# Side-chain swaps in a minibinder for a SAS-6 domain protein

The starting design is a 75-residue minibinder whose three helices sit against a eukaryotic spindle assembly abnormal protein 6 (SAS-6) N-terminal domain-containing protein. All structures and binding outcomes here are computed rather than measured, so they may be mistaken.

Target sequence: MFNNGINGNTDELLDPSLNEGHRIVYDREIPLELRVMGSSCPPPPPPPVDVGTLEAIRCKVMILGENENSFKHCRVELTSENDIFFHYTHSLDEMQFREVQEEQKLMIEFSEYVNVFIKMCNSCIAEPHAFLGVLVMTRDGTARLDFVQNMEYKFIELLSAEFIASPEEIIKQQITYR

Starting design: NEDEKYEKFYKKMRKQGLSSSKVALLYISLGREKAFIKYLKANKSPEEAEKLLKEYRELRRNLLKAYGLTEEDVN

Predicted structure:
């Protein structure tokens, strides 16, 4: 679309997901339950979870590094085909991961994080009754993606990731890029 | 309060047939629209802002239509 003859105006400049040398290692639609934080609507879901109420959300996982086992930085973007203003970014380097690892008592290292995240996404796709992704959004532009396992007698938290709504300049670029 | 505002919106949208996830998505996205308009006015020339708003209004209209909604339904 943007074809003005400027050398160096590459697909990377037109697609913000590729900025700063990141490359995509996973790009799939995953089923998520979406909620507004602090709201009593809807009430907590009773078992069994109705998979027909989940939203298909595009999840891009990107890395700055050699591969999904050796990287300095990872980035996850959540977008929706039908809603240009649904655009969230999760970013993590090793220092930030150590805080997450300690808080969540994760038994993995940073080099394993991307593969574990992708595994959670794929589990939600393959077994949506057993593995549920819940995105809890606030009005102030933060969100938390919780991956949980449904054991029929309780939900077990597997992994949580903090997301931030992408800046308005990114939304403007999405309008022109699409 | 603000939570009561969401509860009212939620009940209205549920009557229109939207799932709870779609209601949450739509509510948050409409709030981001306000911020985006403010951003355009502050950062773009009047001509560029007007062009982008025209393109956005078409996208918004198509979004609402896909949900079976009108502008009046969400205002």
């Amino acid at each position: 679309m943007f074809n003005n003859g400027i050398n160096g105006n590459t697909d990377e400049l037109l697609d913000p997901s590729l900025n700063e040398g990141h490359r995509i290692v996973y790009d799939r639609e995953i089923p998520l339950e979406l909620r507004v934080m602090g709201s009593s609507c809807p009430p907590p879901p009773p078992p069994p979870v109705d998979v027909g109420t989940l939203e298909a959300i595009r999840c891009k996982v990107m890395i700055l590094g050699e591969n999904e086992n050796s990287f300095k930085h990872c980035r996850v973007e959540l977008t929706s085909e039908n809603d240009i203003f649904f655009h969230y970014t999760h970013s993590l380097d090793e220092m930030q991961f150590r805080e997450v690892q300690e808080e969540q008592k994760l038994m993995i290292e940073f080099s394993e994080y991307v593969n574990v995240f992708i595994k959670m996404c794929n589990s939600c796709i393959a077994e949506p009754h057993a593995f549920l992704g819940v995105l809890v959004m606030t009005r102030d532009g933060t969100a938390r993606l919780d991956f949980v396992q449904n054991m029929e007698y309780k939900f077990i938290e597997l992994l949580s990731a903090e997301f931030i709504a992408s800046p308005e300049e990114i939304i403007k670029q999405q309008i022109t890029y699409r | 309060n603000e939570d009561e505002k969401y509860e009212k919106f939620y009940k209205k949208m549920r009557k229109q047939g939207l799932s709870s996830s779609k209601v949450a998505l739509l509510y948050i996205s409409l709030g981001r629209e306000k911020a985006f308009i403010k951003y355009l006015k502050a950062n773009k020339s009047p001509e560029e802002a007007e062009k982008l708003l025209k393109e956005y209004r078409e996208l918004r209209r198509n979004l609402l239509k896909a949900y079976g909604l009108t502008e009046e339904d969400v205002n």

The binder's first helix rests Tyr6 and Tyr10 against the target's loop around Cys41, while its Glu2 hydrogen-bonds to target Arg139. The second helix runs across the target's strands, setting Leu25 against target Leu34 and Phe86, and Ile28 against target Val36 and Met137. Farther along, binder Phe36 meets Ile171 and Ile175 on a target helix. The third helix reaches the target's loop at Ile84 and Phe85.

Each design adds swaps to the running best, initially the starting design, and is compared with it. Swaps are always in the binder.

## Ser19Ala and Ile28Ala

Q: What is the predicted binding outcome of Ser19Ala with Ile28Ala?

A: A large reduction. Ser19, in a loop, only grazes target Thr53 and Glu55, and alanine makes no lasting contact. Ile28 covers target Val36 and Met137, whereas Ala28 meets target Arg35 in a shifted pose. Losing that hydrophobic bulk is a plausible cause, though neither swap is tested alone.

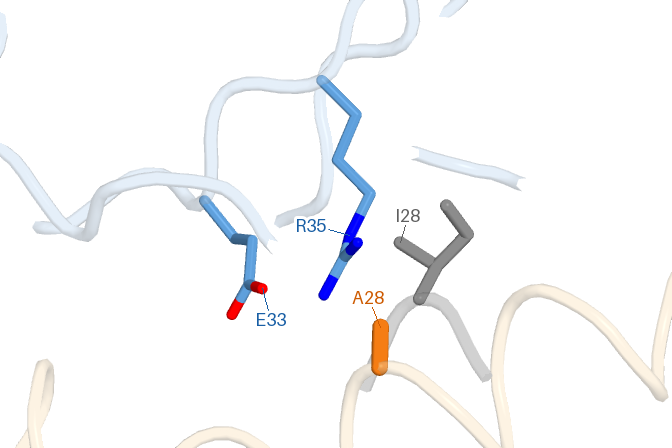
Ile28Ala near target Glu33 and Arg35, with the old binder laid onto the new pose, the old side chain gray, the new one orange and target residues blue. Only one of the repeated predictions is pictured each time, with dashes for its possible hydrogen bonds; the text follows the consensus of the predictions, so the two can differ.

## Arg32Val

Q: Suppose Arg32Val were present. Would this binder be expected to become a poorer partner?

A: Yes, a poorer one. Arg32, on the second helix, brushes target Ala165, Ser166 and Pro167, while valine settles against Pro167. These contacts do not explain the loss, though valine's low helix propensity might contribute.

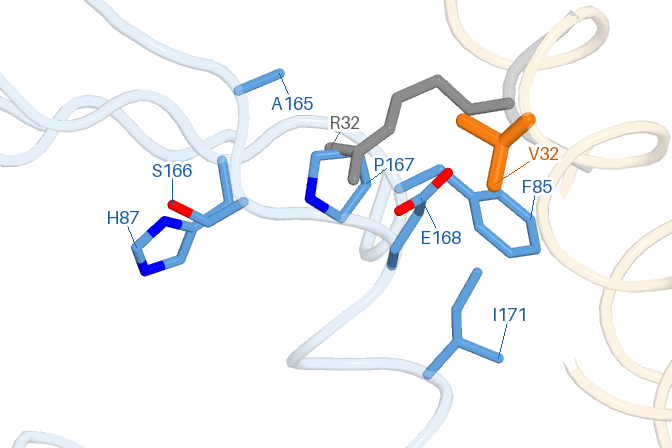
Arg32Val with target Ala165, Ser166 and Pro167.

## Phe36Met and Tyr39Phe

Q: Is this binder predicted to be improved by Phe36Met with Tyr39Phe?

A: It appears not; modelled binding worsens greatly. Originally, position 36 lies against target Ile171 and Ile175, and position 39 against target Glu168. In the shifted pose both meet target Pro128, with Phe39 also reaching target Pro31 and Leu54. Binder Lys22 loses its salt bridge to target Glu55. The pair seems to unseat the second helix.

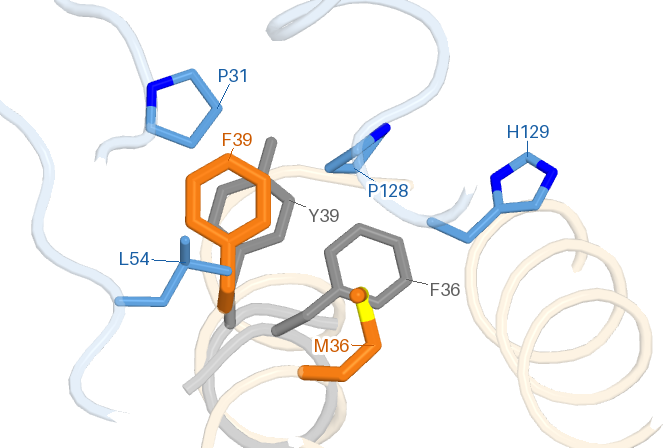
Tyr39Phe and Phe36Met near target Pro31, Leu54 and Pro128, with the old binder laid onto the new pose.

## Tyr56Trp and Leu63Gln

Q: Is the Tyr56Trp, Leu63Gln variant predicted to be a weaker or stronger partner?

A: Stronger, it appears. On the third helix, tryptophan keeps tyrosine's contact with target Phe85 and offers a broader ring. Leu63 hardly reaches target Asn82 and Asp83, but glutamine lies against both and hydrogen-bonds to Asp83. An amide probably suits that polar spot, although the credit cannot be divided. Both swaps enter the running best.

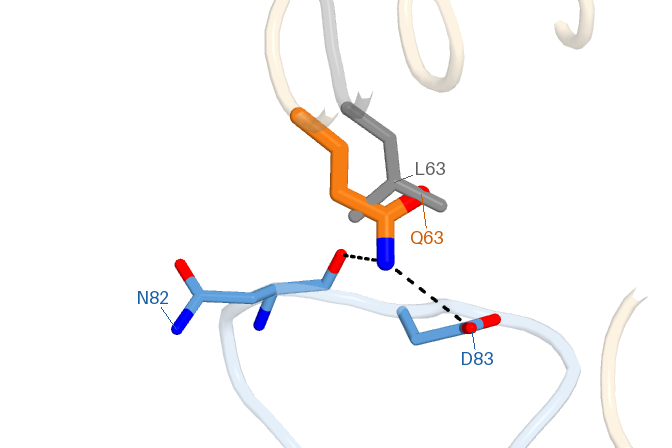
Leu63Gln with target Asn82 and Asp83.

## Leu25Phe and Tyr39Ile

Q: Do Leu25Phe and Tyr39Ile strengthen or weaken the modelled complex?

A: They do neither. Phe25 retains target Asp83 and Phe86 and trades Leu34 for Phe85 and Met137, so this largely hydrophobic patch seems to have room for a ring. Ile39 gives up tyrosine's hydrogen bond to target Glu169 and only skims Glu168. The running best is unchanged.

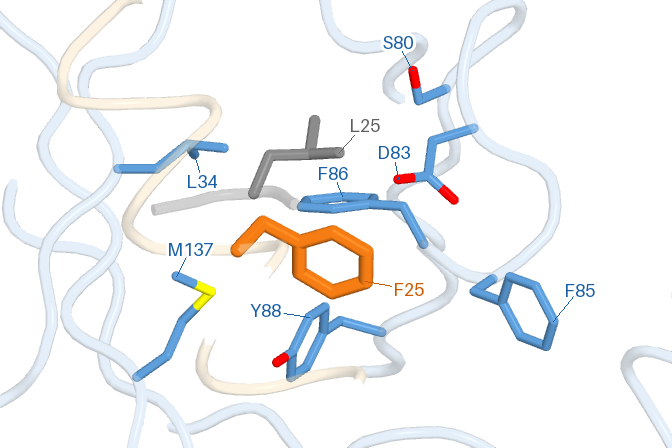
Leu25Phe among target Leu34, Asp83, Phe85, Phe86 and Met137.

## Ile28Leu

Q: What is the computed binding outcome of Ile28Leu?

A: No meaningful shift. Leucine touches target Val36, Met137 and Arg139, just as isoleucine does. Hydrophobic bulk probably matters more here than where the side chain branches. Ile28 stays.

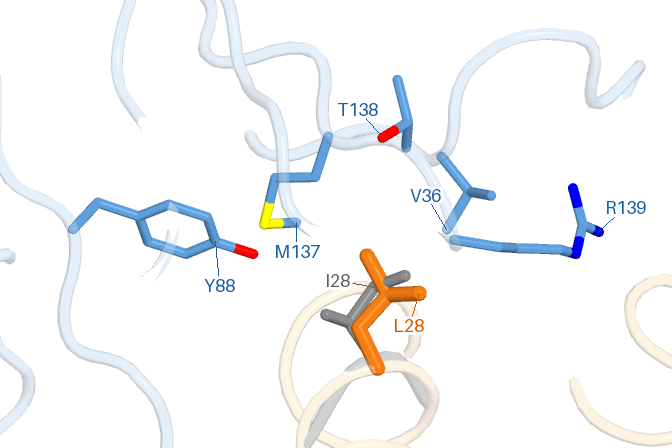
Ile28Leu with target Val36, Met137 and Arg139.

## Ser29Asn

Q: Suppose Ser29Asn were present. Would predicted binding become poorer?

A: Yes, much poorer. Asparagine preserves serine's hydrogen bond to target Asp83 and adds contact with target Phe85. Elsewhere, binder Glu2 lets go of target Arg139, while binder Tyr27 gains a hydrogen bond to it. The longer side chain may nudge the second helix, but the local contacts do not account for so large a drop.

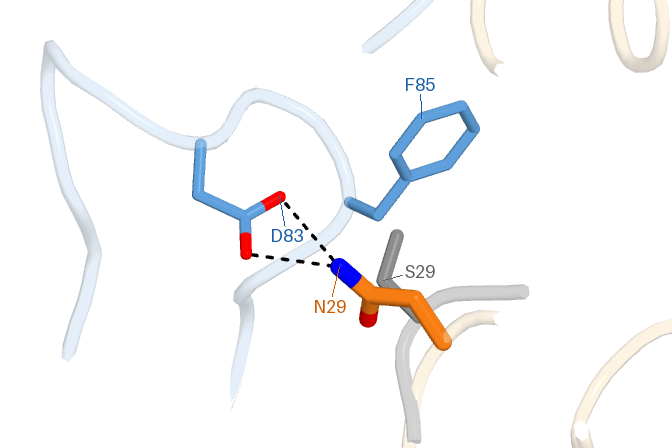
Ser29Asn with target Asp83 and Phe85.

## Ser21Met and Phe36Met

Q: Is this binder expected to be improved by Ser21Met with Phe36Met?

A: It appears not; predicted binding falls sharply. Ser21 hydrogen-bonds to the backbone of target Leu34. Methionine still touches target Leu34 and Glu55 but has no hydroxyl for that bond. Met36 holds none of phenylalanine's contacts with target Phe85 and the helix around Ile171, and the pose moves. Either loss could be responsible.

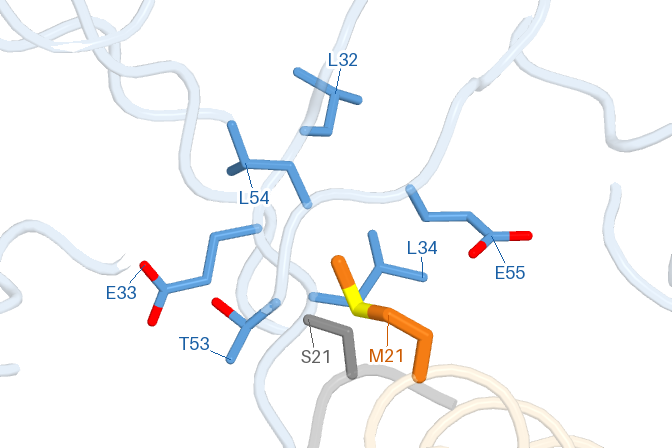
Ser21Met with target Leu34, Thr53 and Glu55.

## Ser29Thr

Q: Is the Ser29Thr variant a weaker or stronger partner in the prediction?

A: Apparently neither. Threonine keeps the hydrogen bond to target Asp83 and also nestles against target Phe85 and Phe86. Set beside the asparagine result, this suggests a preference for a short hydroxyl side chain. Ser29 stays.

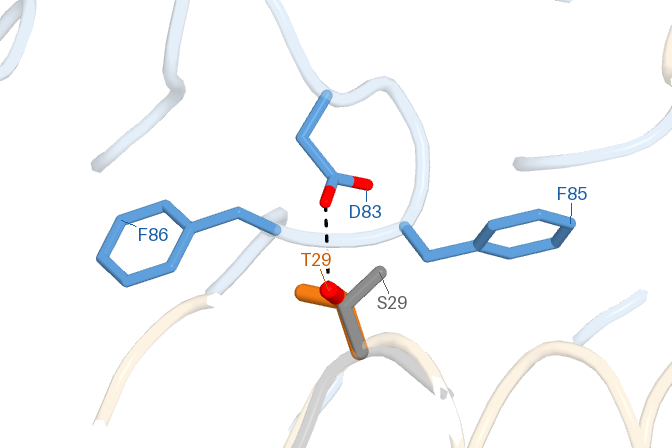
Ser29Thr with target Asp83, Phe85 and Phe86.

## Leu25Glu and Ser29Ala

Q: Do Leu25Glu and Ser29Ala strengthen or weaken the predicted complex?

A: They weaken it greatly. The binder adopts a different pose, with both residues on target Phe155 and Glu25 close to the like charges of target Asp146 and Glu157. At the original site, glutamate would bring a negative charge to target Leu34, Phe86 and the acidic Asp83, while alanine could not supply serine's hydrogen bond to Asp83. Both changes plausibly disfavor that site.

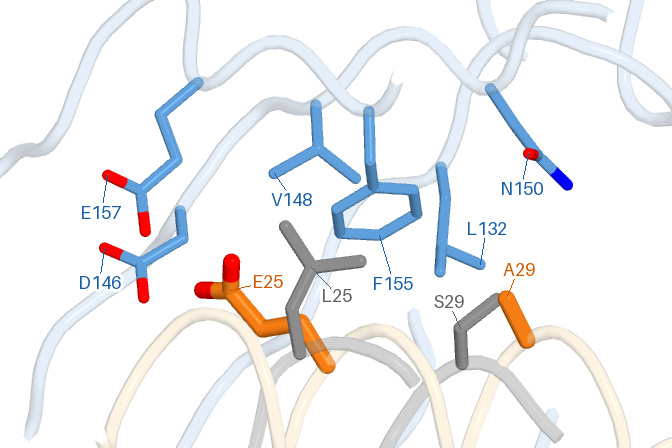
Leu25Glu and Ser29Ala near target Asp146, Phe155 and Glu157, with the old binder laid onto the new pose.

## Tyr39Phe and Tyr67Leu

Q: What is the modelled binding outcome of Tyr39Phe with Tyr67Leu?

A: Little change. Phe39 stays on target Glu168 but lacks the hydroxyl that bonds to Glu169. On the third helix, Leu67 drops tyrosine's contact with target Asn82. Both lost contacts look dispensable, which casts more suspicion on methionine in the earlier Phe36Met, Tyr39Phe design. Neither swap is kept.

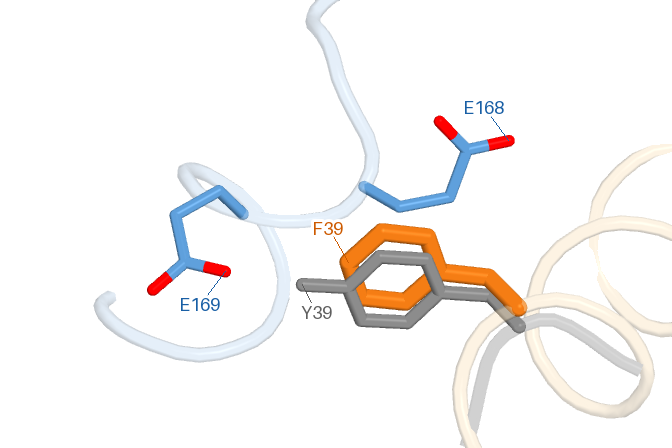
Tyr39Phe with target Glu168 and Glu169.

## Phe36Tyr and Gln63Val

Q: Suppose Phe36Tyr and Gln63Val were present. Would this binder be a poorer predicted partner?

A: Yes, far poorer. Tyr36 keeps target Phe85 and Glu168 but loses Ile171, Lys172 and Ile175, perhaps because its hydroxyl fits badly beside the isoleucines. Val63 touches target Asn82 but cannot form glutamine's hydrogen bond to Asp83. The two effects cannot be separated.

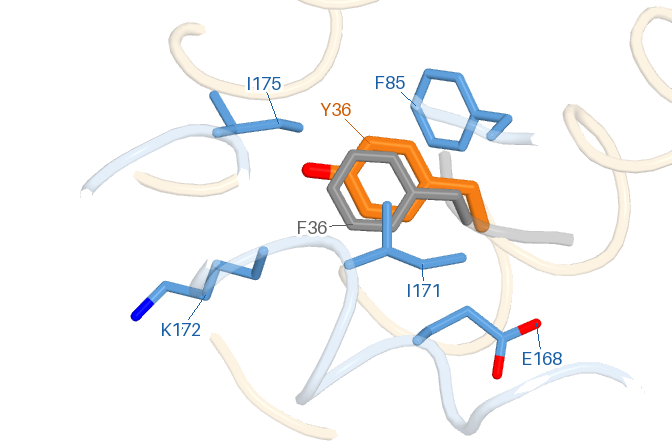
Phe36Tyr with target Phe85, Glu168, Ile171, Lys172 and Ile175.

## Phe36Leu

Q: Is this binder predicted to be improved by Phe36Leu?

A: It appears so. Leucine holds target Phe85, Glu168 and Ile171 while releasing Lys172 and Ile175. On the third helix, binder Leu59 gains contact with target Ile84, and binder Arg60 with target Phe85. A compact, branched hydrophobic residue may let that helix settle closer. Phe36Leu joins the running best.

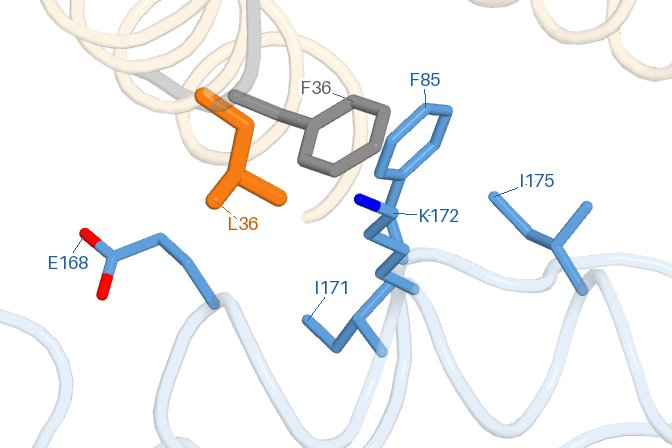
Phe36Leu with target Phe85, Glu168, Ile171, Lys172 and Ile175.

## Leu25His and Leu52Ile

Q: Is the Leu25His, Leu52Ile variant expected to be a weaker or stronger partner?

A: Weaker, it appears. Histidine keeps leucine's contacts with target Leu34, Asp83 and Phe86 and adds a hydrogen bond to Asp83. Ile52, on the third helix, loses a faint touch on target Lys172. The cost may lie elsewhere: binder Lys22 loses its salt bridge to target Glu55, and binder Glu2 its hydrogen bond to target Arg139.

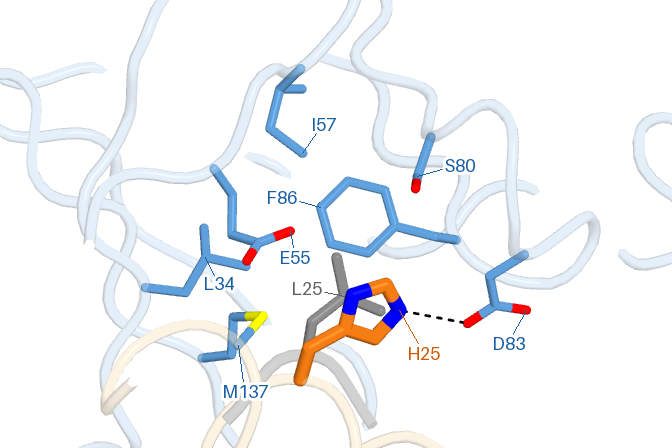
Leu25His with target Leu34, Glu55, Asp83 and Phe86.

## Lys15Glu and Leu25His

Q: Do Lys15Glu and Leu25His strengthen or weaken the computed complex?

A: They weaken it considerably. Position 15, on the first helix, has no stable contact with the target as either residue. His25 again keeps leucine's neighbors and bonds to target Asp83, and the binder again loses its Lys22 salt bridge and Glu2 hydrogen bond. The charge reversal might act indirectly, but the contacts leave the size of the drop unexplained.

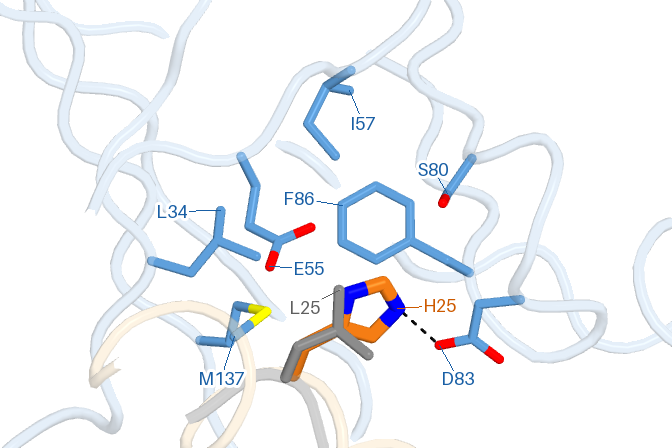
Leu25His with target Leu34, Glu55, Asp83 and Phe86.

## Leu25His and Tyr39Glu

Q: What is the predicted binding outcome of Leu25His with Tyr39Glu?

A: No appreciable shift. His25 keeps leucine's contacts and hydrogen-bonds to target Glu55 and Asp83. Glu39 forfeits tyrosine's bond to target Glu169 and sits near the like charge of Glu168. The swaps may offset each other, or each may matter little, so histidine alone cannot be blamed for the two preceding drops. The running best stands.

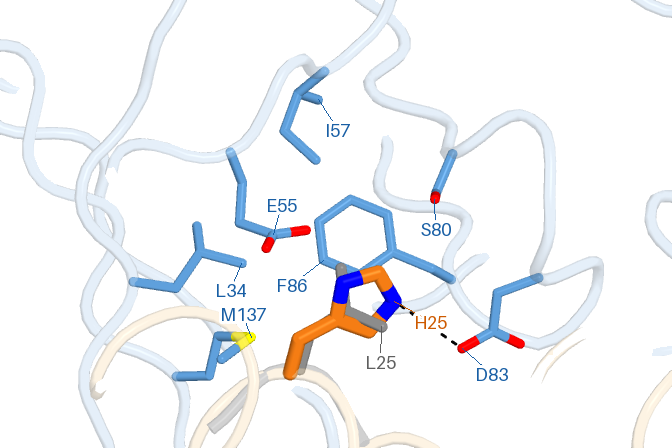
Leu25His with target Leu34, Glu55, Asp83 and Phe86.

## The overall best design

The best design carries Phe36Leu, Tyr56Trp and Leu63Gln. It is predicted to bind far better than the starting design, with a confidently modelled interface.

Final design: NEDEKYEKFYKKMRKQGLSSSKVALLYISLGREKALIKYLKANKSPEEAEKLLKEWRELRRNQLKAYGLTEEDVN

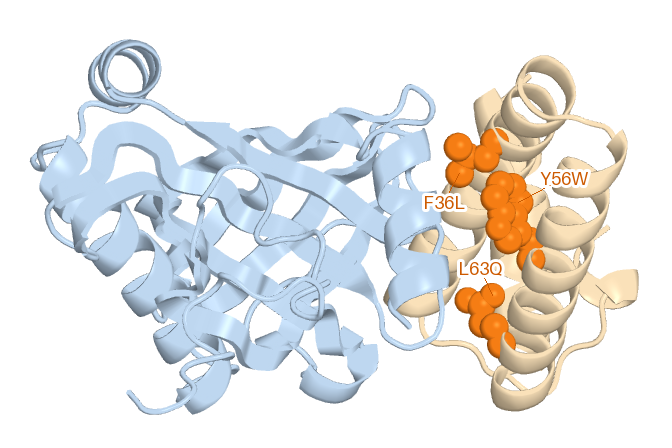
The whole final complex, with the target pale blue, the binder pale orange and the side chains that differ from the start as orange spheres.

## What this target wants from a binder

The predictions favor a hydrophobic center on the binder's second helix: leucine at 25 against target Leu34 and Phe86, isoleucine or leucine at 28 against target Val36 and Met137, and leucine at 36 against target Phe85 and Ile171. On the third helix they favor the pairing of Trp56, over target Ile84, Phe85 and Ile175, with Gln63, bonded to target Asn82 and Asp83.

Polar binder residues appear to hold this center in register. Ser21 bonds to the target's backbone, serine or threonine at 29 to target Asp83, Lys22 to target Glu55, and Glu2 to target Arg139. Arg32, which finally bonds to the backbone of target Ser166, is preferred over valine. Positions 39 and 67 look more forgiving.

The predictions argue against asparagine at 29 and, on evidence from paired swaps only, against methionine at 21, glutamate at 25, alanine at 28 or 29, methionine or tyrosine at 36, and valine at 63. Histidine at 25 brings no predicted gain in any pairing tried, despite its added hydrogen bonding.